User: The target is thymidylate synthase from an unclassified Sphingomonas.

Target sequence: MLIHRQGEWLSAVIGSQSVMMSTETGNYLSLSRIGSRIWELIAQPISLSALCDRLMQDFDVHPDLCRTEVEAFLQALVKHQAVSLSSAAG

Starting nanobody, numbered sequentially along its chain: QVQLVESGGGLVQAGGSLRLSCAASGFSEFRSGMGWYRQAPGKEREFVAAINWWLLTTYYADSVKGRFTISRDNAKNTVYLQMNSLKPEDTAVYYCAVPRPGGDYYSVDPDYWGQGTQVTVSS

Co-folded model of the target and the binder:
């Protein structure tokens, strides 16, 4: 599974948080430190497994927890049209 | 070891306000949510409010919308529940909790619970 940023989003750091705003819809999302890190890591297309490997270098987290929380976050970003997911050949 | 310590409960008259606090430690910062649940005597445990750390979004039960506000102090790893316009039906033990992974905030089966703090609202 390959993760792509989708849409036109402007982002800015405000304190310890990031704010993203869609230039297409005017909707916005607030991201914490971990959410902001994920957004940075998906600037170029990346697989879920590679994303989790990168995050486990930065955070002390079990692989199962990492995958589960990251998948839920990505689905939320898909719902807000910030990310699209494509199948990778297996 | 996960530790959740609630405080701020007590006795208050209807229409009054209370602020609950939950000091949290010992869990992975990778958990994306924290929440409040409550259980009145003889009733099932019910969801009250949750906050998602990563998207900084909040969720509320219909019965408390507009009256309760959940917030977090990131620097202190502390979650608050501001309860305004309290009603006798808000009387319950309030629990701070860490929901199961994957964004399941409305489930009444979270991974970790605090010991609870009693809130009693008199008429």
């Amino acid at each position: 599974m390959l993760i792509h940023r989708q849409g036109e989003w402007l982002s800015a750091v405000i304190g310890s948080q990031s704010v993203m705003m869609s230039t297409e819809t005017g909707n916005y999302l607030s991201l914490s430190r971990i959410g902001s890190r994920i957004w940075e890591l998906i600037a170029q297309p990346i697989s879920l497994s590679a994303l989790c490997d990168r995050l486990m270098q930065d955070f002390d987290v079990h692989p199962d927890l990492c995958r589960t929380e990251v998948e839920a976050f990505l689905q939320a970003l898909v719902k807000h049209q910030a990310v699209s997911l494509s199948s990778a050949a297996g | 070891q996960v530790q959740l310590v609630e405080s701020g409960g007590g006795l208050v008259q209807a229409g009054g306000s209370l602020r609950l606090s939950c000091a949290a430690s010992g869990f992975s910062e990778f958990r994306s949510g924290m929440g409040w649940y409550r259980q009145a005597p003889g009733k099932e445990r019910e969801f009250v409010a949750a906050i998602n750390w990563w998207l900084l979004t909040t969720y509320y039960a219909d019965s408390v919308k507009g009256r309760f506000t959940i917030s977090r102090d990131n620097a202190k790893n502390t979650v608050y529940l501001q309860m305004n316009s309290l009603k006798p039906e808000d009387t319950a033990v309030y629990y701070c909790a860490v929901p199961r992974p994957g964004g399941d905030y409305y489930s009444v089966d979270p991974d970790y619970w605090g010991q609870g703090t009693q809130v009693t609202v008199s008429s």

Expert: All structures and binding outcomes here are computed predictions, not measurements.

User: Does the swap F30W in the binder's CDR1 hurt or help binding?

Expert: Neither, by prediction, so the starting design remains the baseline. Both rings nestle against the target's Ile34, Leu55, Phe59, Val61, Cys66 and Val70, with tryptophan trading Glu69 for Leu65. This hydrophobic patch seems to accept either aromatic, although the binder's Arg31 loses its salt bridge to target Glu69.

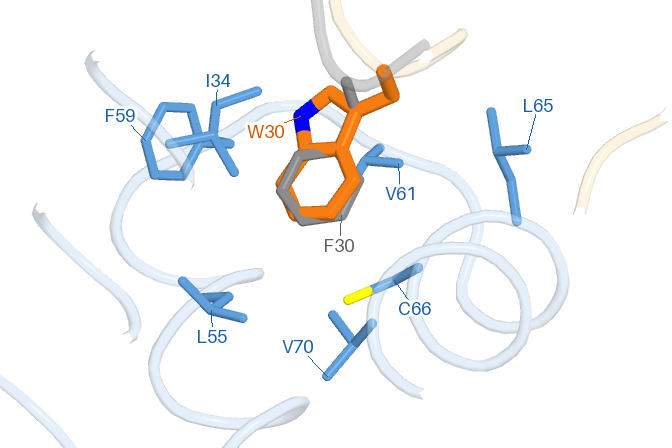
F30W, with the old side chain in gray, the new one in orange and target residues including Ile34, Phe59 and Val61 in blue. In every panel, a dashed line is a polar contact in that particular model; the text follows the consensus of the predictions, so the two can differ.

User: Suppose someone swaps in G103L, in CDR3. Is that an upgrade?

Expert: No, more of a predicted wash, and the baseline stays. Gly103 only grazes the target's Glu69 and Ala72, and leucine finds no lasting partner for its extra bulk. The binder's neighbouring Gly102 loses its backbone hydrogen bond to Glu69.

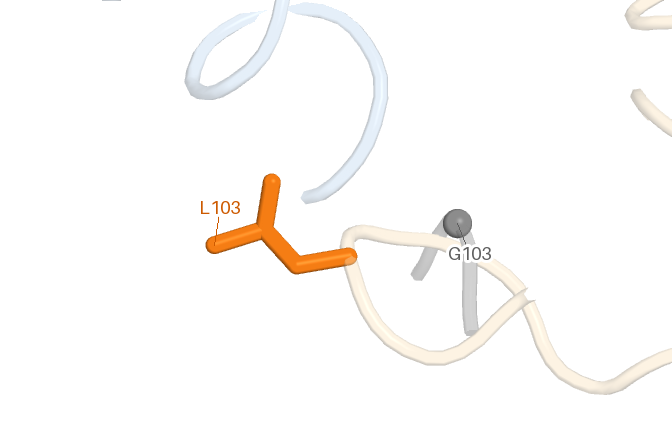
G103L, with the old binder laid onto the new pose.

User: Is the W53L candidate, changed in CDR2, worse at binding than the baseline?

Expert: No, it's predicted to be better, and it becomes the baseline. Either residue hydrogen-bonds to target Ser32 through its backbone, which needs no particular side chain. Elsewhere, binder Glu29 gains contact with target Ile34, and binder Leu55 with target Leu29. Removing the bulky ring may let the loops settle closer.

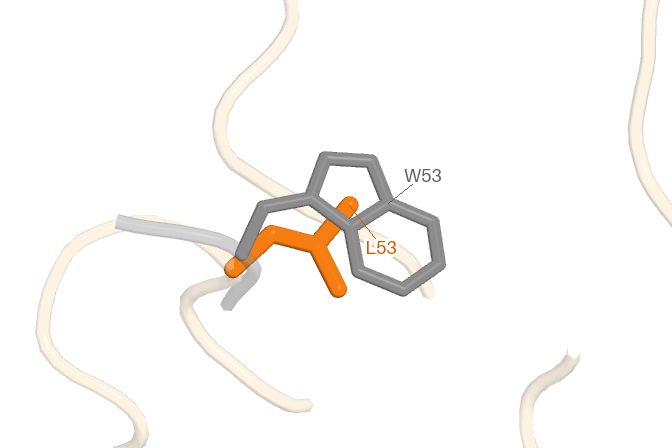
W53L, with no target residue near enough to draw.

User: Does combining F30W, L56D and G103L, one in each CDR, favour or disfavour binding?

Expert: It favours predicted binding, and all three swaps enter the baseline. Trp30 keeps the contacts of Phe30 and adds target Val70. Asp56 only skims target Ser30, where leucine rests against it, and Leu103 has no stable partner. Binder Thr57 gains a hydrogen bond to target His80, while some contacts go, including binder Leu53's bond to target Ser32. No single swap can take the credit: two are neutral alone on the starting design, and L56D isn't isolated.

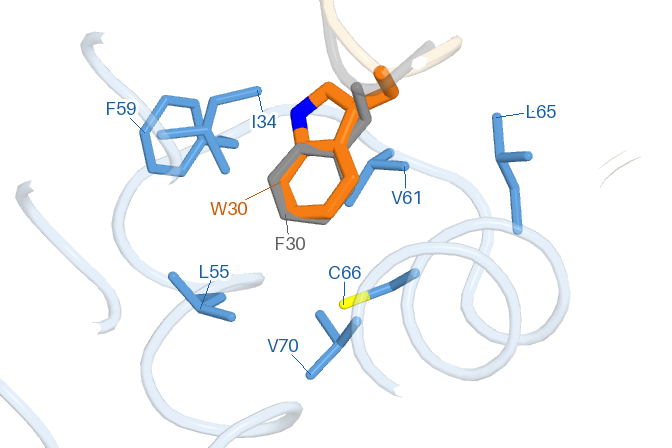
F30W among target residues including Ile34, Phe59, Leu65 and Val70.

User: After R31I, W54Y and Y105S, again one per CDR, how well does this binder bind?

Expert: Probably far less well, the prediction says, so none is kept. In the baseline, Arg31 lies against target Leu65, and Tyr105 has no regular contact. Trp54 sits among the target's Ile34, Ile38, Glu69 and Phe73, with a backbone hydrogen bond to target Ser32. Disturbing that fit is a plausible cause, but the candidate can't be placed reliably and the swaps can't be separated.

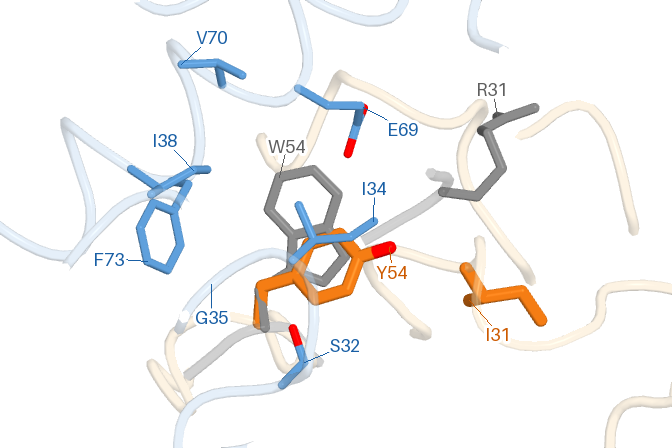
W54Y and R31I laid onto the earlier design's pose, with target residues including Ile34, Ile38 and Phe73.

User: Do W30F and R31T in CDR1, with G102S in CDR3, hurt or help?

Expert: They hurt predicted binding badly and are dropped. Phe30 gives up the target's Leu65 and Val70 while picking up Glu69. Thr31 loses arginine's contact with Leu65, and Ser102 holds on to nothing. Since the two aromatics are comparable in the starting design, suspicion leans toward the other swaps, without singling out either.

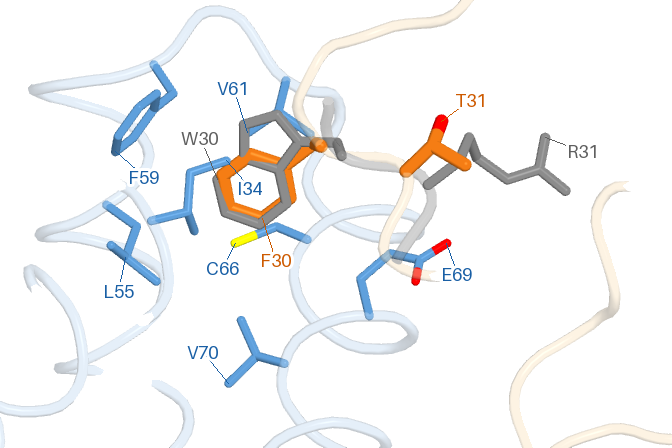
W30F and R31T beside target residues including Ile34, Phe59 and Glu69.

User: Would G33A, in CDR1, be an upgrade?

Expert: No, it's computed to be a wash, so Gly33 stays. Neither residue engages the target consistently, and the added methyl seems tolerated. Binder Leu55 gains contact with target Leu77, while binder Thr57 loses its bond to target His80.

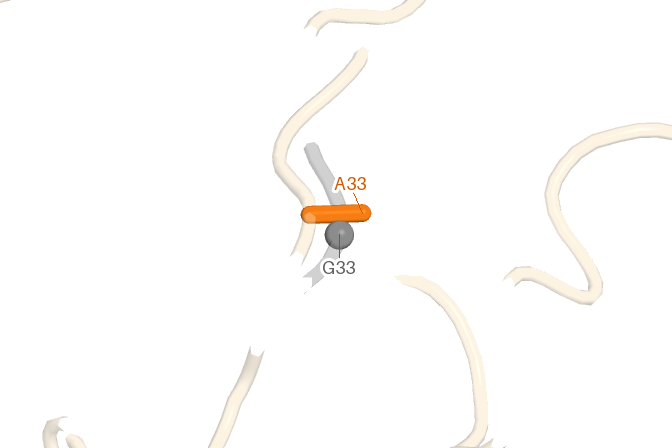
G33A, with no target residue close enough to show.

User: Is the W54R candidate, in CDR2, worse than the baseline?

Expert: Yes, it's predicted to be far worse, and Trp54 stays. No trustworthy pose emerges, so there are no new contacts to read. The likely problem is that a flexible, charged side chain replaces a broad ring lying against the target's nonpolar Ile34, Ile38 and Phe73, which nearby Glu69 apparently can't offset.

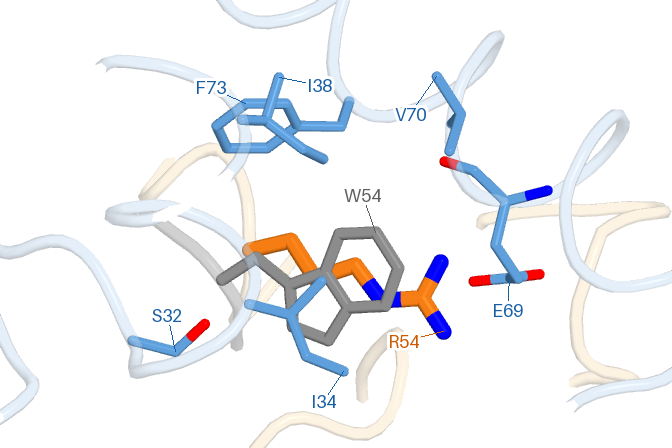
W54R laid onto the earlier design's pose, near target Ile34, Ile38, Glu69 and Phe73.

User: Does S32K, in the binder's CDR1, favour or disfavour binding?

Expert: It strongly disfavours modelled binding and is discarded. The binder's Ser32 hydrogen-bonds to target Glu69, whereas the lysine candidate has no dependable placement. Lysine's charge might seem a good match for glutamate, but its long chain probably doesn't fit where a small hydroxyl does.

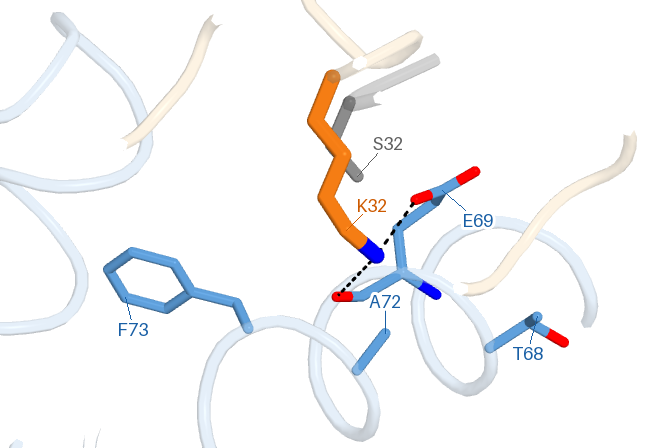
S32K with target Thr68, Glu69, Ala72 and Phe73.

User: After E29L in CDR1, how well does it bind?

Expert: It's expected to bind much less well, so the baseline holds. Glu29 forms a salt bridge with target Arg33 and leans on target Ile34, while leucine hardly reaches either. Losing the charge pair is the likely cost, and a new hydrogen bond from binder Asp56 to target Ser30 doesn't make up for it.

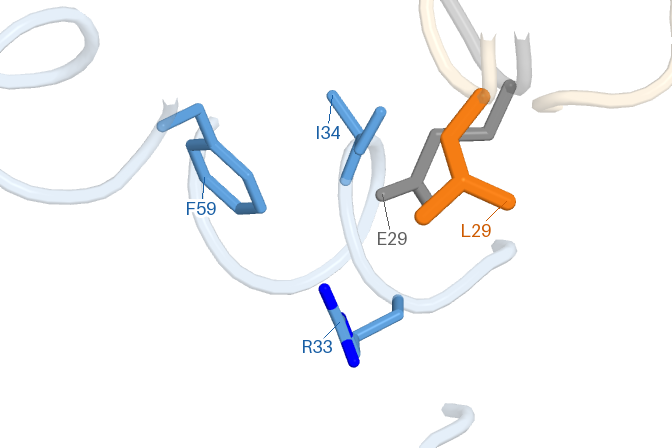
E29L beside target Arg33, Ile34 and Phe59.

User: Does E29W, at the same position, hurt or help?

Expert: It hurts greatly in the prediction, and Glu29 stays. Tryptophan loses the salt bridge and settles nowhere on the target. With two differently sized hydrophobic residues faring badly, the negative charge facing target Arg33 looks like what matters.

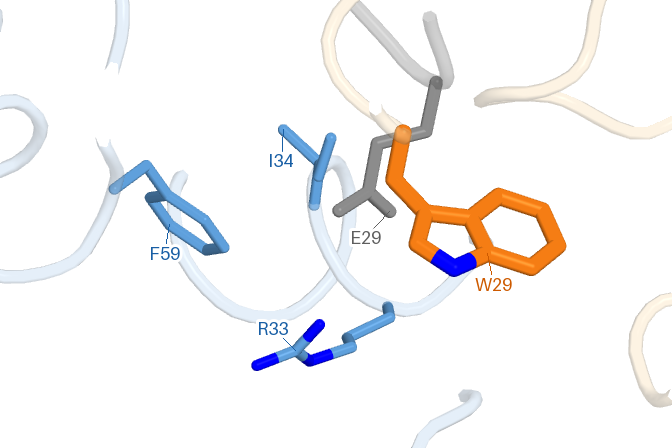
E29W beside target Arg33, Ile34 and Phe59.

User: Suppose someone swaps in R31K, in CDR1. Is that an upgrade?

Expert: No, a large predicted downgrade, so it isn't kept. Arginine rests against target Leu65, but lysine only brushes Leu65 and Glu69. Both are positive, so arginine's longer reach and flat guanidinium group probably matter. Binder Thr57's bond to target His80 also goes, but G33A loses that without apparent harm.

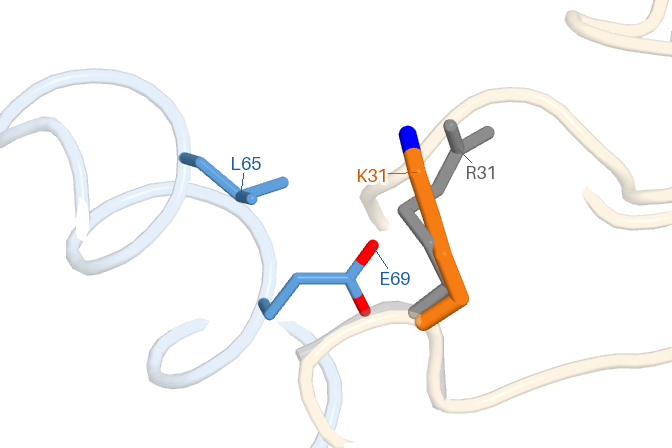
R31K with target Leu65 and Glu69.

User: Is the N52A candidate, in CDR2, worse at binding than the baseline?

Expert: Yes, it's modelled as worse, and Asn52 stays. Neither residue keeps a contact with the target, and binder Leu55 even gains one with target Leu77, so the contacts don't explain this. Asparagine may help shape the loop, though that is a guess.

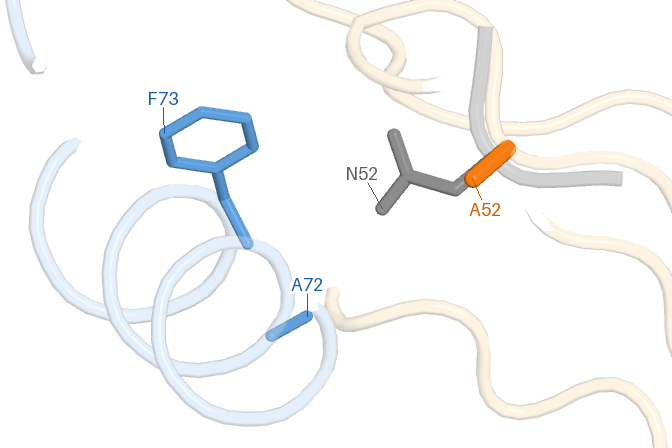
N52A with target Ala72 and Phe73.

User: Does L55H, in the binder's CDR2, favour or disfavour binding?

Expert: It heavily disfavours predicted binding and is set aside. Leucine lies against the target's Leu29, Phe73 and Ala76, and histidine keeps only Phe73 and Ala76. A polar, rigid ring probably suits this greasy surface poorly.

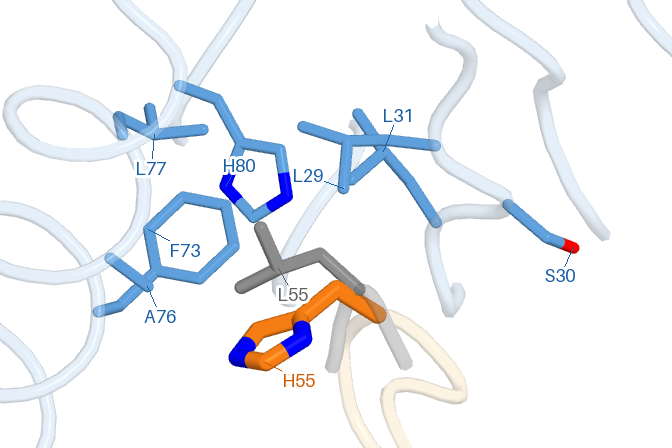
L55H among target residues including Leu29, Phe73 and Ala76.

User: After Y59R in CDR2, how well does the binder bind?

Expert: Probably about as well as before, by prediction, so the baseline is unchanged. The binder's Tyr59 only grazes target Ala76 and Lys79. Arginine puts a positive charge near that positive lysine, perhaps at little cost because side chains at the rim can move apart.

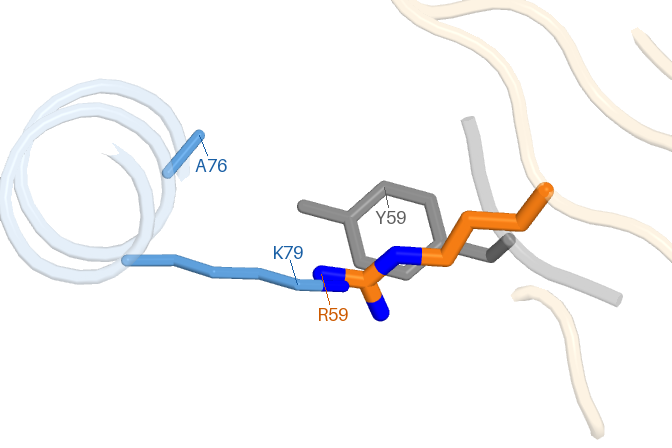
Y59R with target Ala76 and Lys79.

User: Do W30L and S32Y in CDR1, with Y59W in CDR2, hurt or help?

Expert: They're predicted to hurt severely, and none carries forward. The candidate has no reliable bound arrangement. Leucine may underfill the hydrophobic patch that Trp30 covers, and tyrosine may crowd the spot where binder Ser32 bonds to target Glu69, but the blame can't be divided among the three swaps.

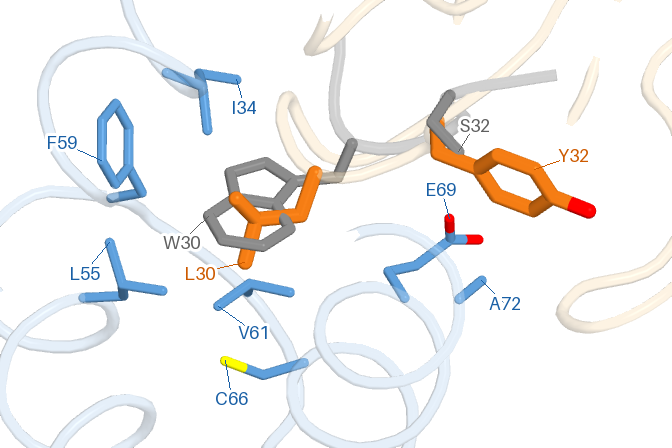
W30L and S32Y with target residues including Ile34, Phe59 and Glu69.

User: Would L55F, in the binder's CDR2, be an upgrade?

Expert: No, a steep downgrade in computed binding, so the baseline stands. Phenylalanine keeps the target's Leu29, Phe73 and Ala76 and also reaches Leu31, Leu77 and His80. Those contacts don't account for the result, though the stiff, bulky ring may fit awkwardly. Touching more of the target need not mean fitting it better.

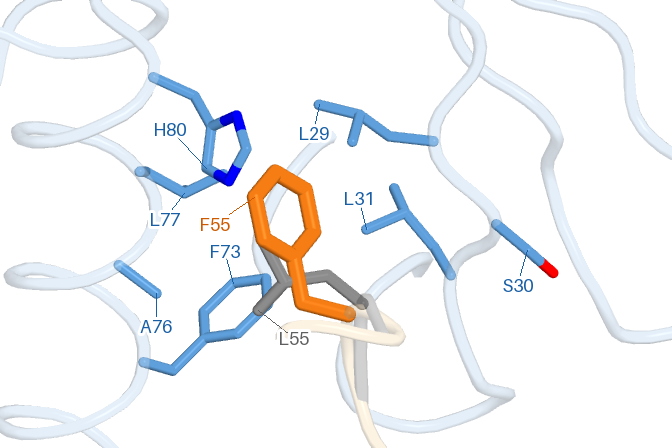
L55F among target residues including Leu31, Phe73, Leu77 and His80.

User: Is the L55M candidate, at that same position, worse than the baseline?

Expert: No, it's predicted to bind better and becomes the baseline. Methionine meets the same target residues as leucine, Leu29, Phe73 and Ala76, while binder Thr57 loses its bond to target His80. The contacts show no clear reason for the gain, but a flexible, unbranched, nonpolar chain may follow this surface better than leucine or either ring.

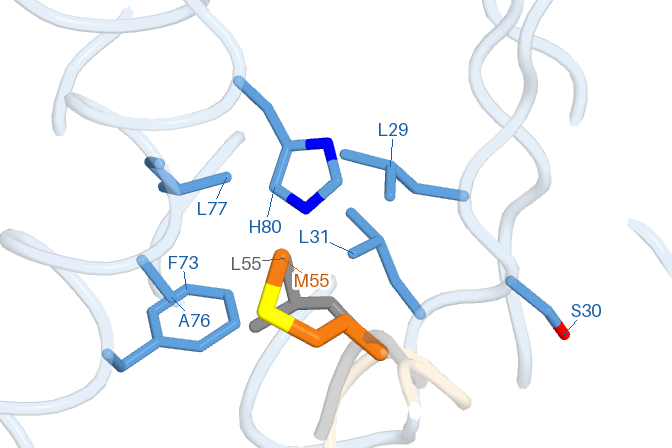
L55M among target residues including Leu29, Phe73 and Ala76.

User: Which design comes out best overall?

Expert: The one carrying F30W, W53L, L55M, L56D and G103L. It is predicted to bind far better than the starting nanobody, and its interface is modelled with confidence.

Final sequence: QVQLVESGGGLVQAGGSLRLSCAASGFSEWRSGMGWYRQAPGKEREFVAAINLWMDTTYYADSVKGRFTISRDNAKNTVYLQMNSLKPEDTAVYYCAVPRPGLDYYSVDPDYWGQGTQVTVSS

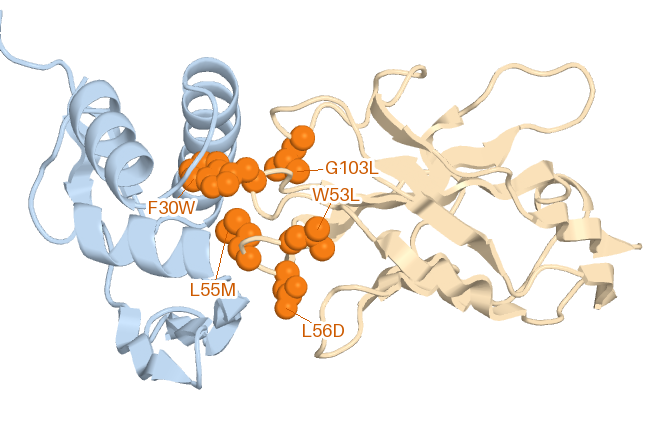
The whole final complex, with the target pale blue, the binder pale orange and side chains that differ from the start as orange spheres.

User: What does this target want from a binder?

Expert: The predictions favour a hydrophobic core built from CDR1 and CDR2. Binder position 30 suits a large aromatic against the patch around target Ile34, Phe59 and Val61. Position 54 suits tryptophan, with its ring against target Ile34, Ile38 and Phe73 and its backbone bonded to target Ser32. At position 55, methionine does best of those tried against target Leu29, Phe73 and Ala76, and at 53 leucine is preferred to tryptophan. From CDR3, Pro101 rests on target Leu65 and Thr68, though no swap tests it.

Around that core, they favour specific polar partners: Glu29 for the target's Arg33, Arg31 lying along target Leu65 and pairing with Glu69, and a small Ser32 hydrogen-bonding to that same glutamate. Binder positions 33, 59 and 103 tolerate the single swaps tried.

The predictions argue against hydrophobic replacements at binder position 29, even a conservative lysine at 31, long or bulky side chains at 32, alanine at 52, arginine at 54 and rings at 55.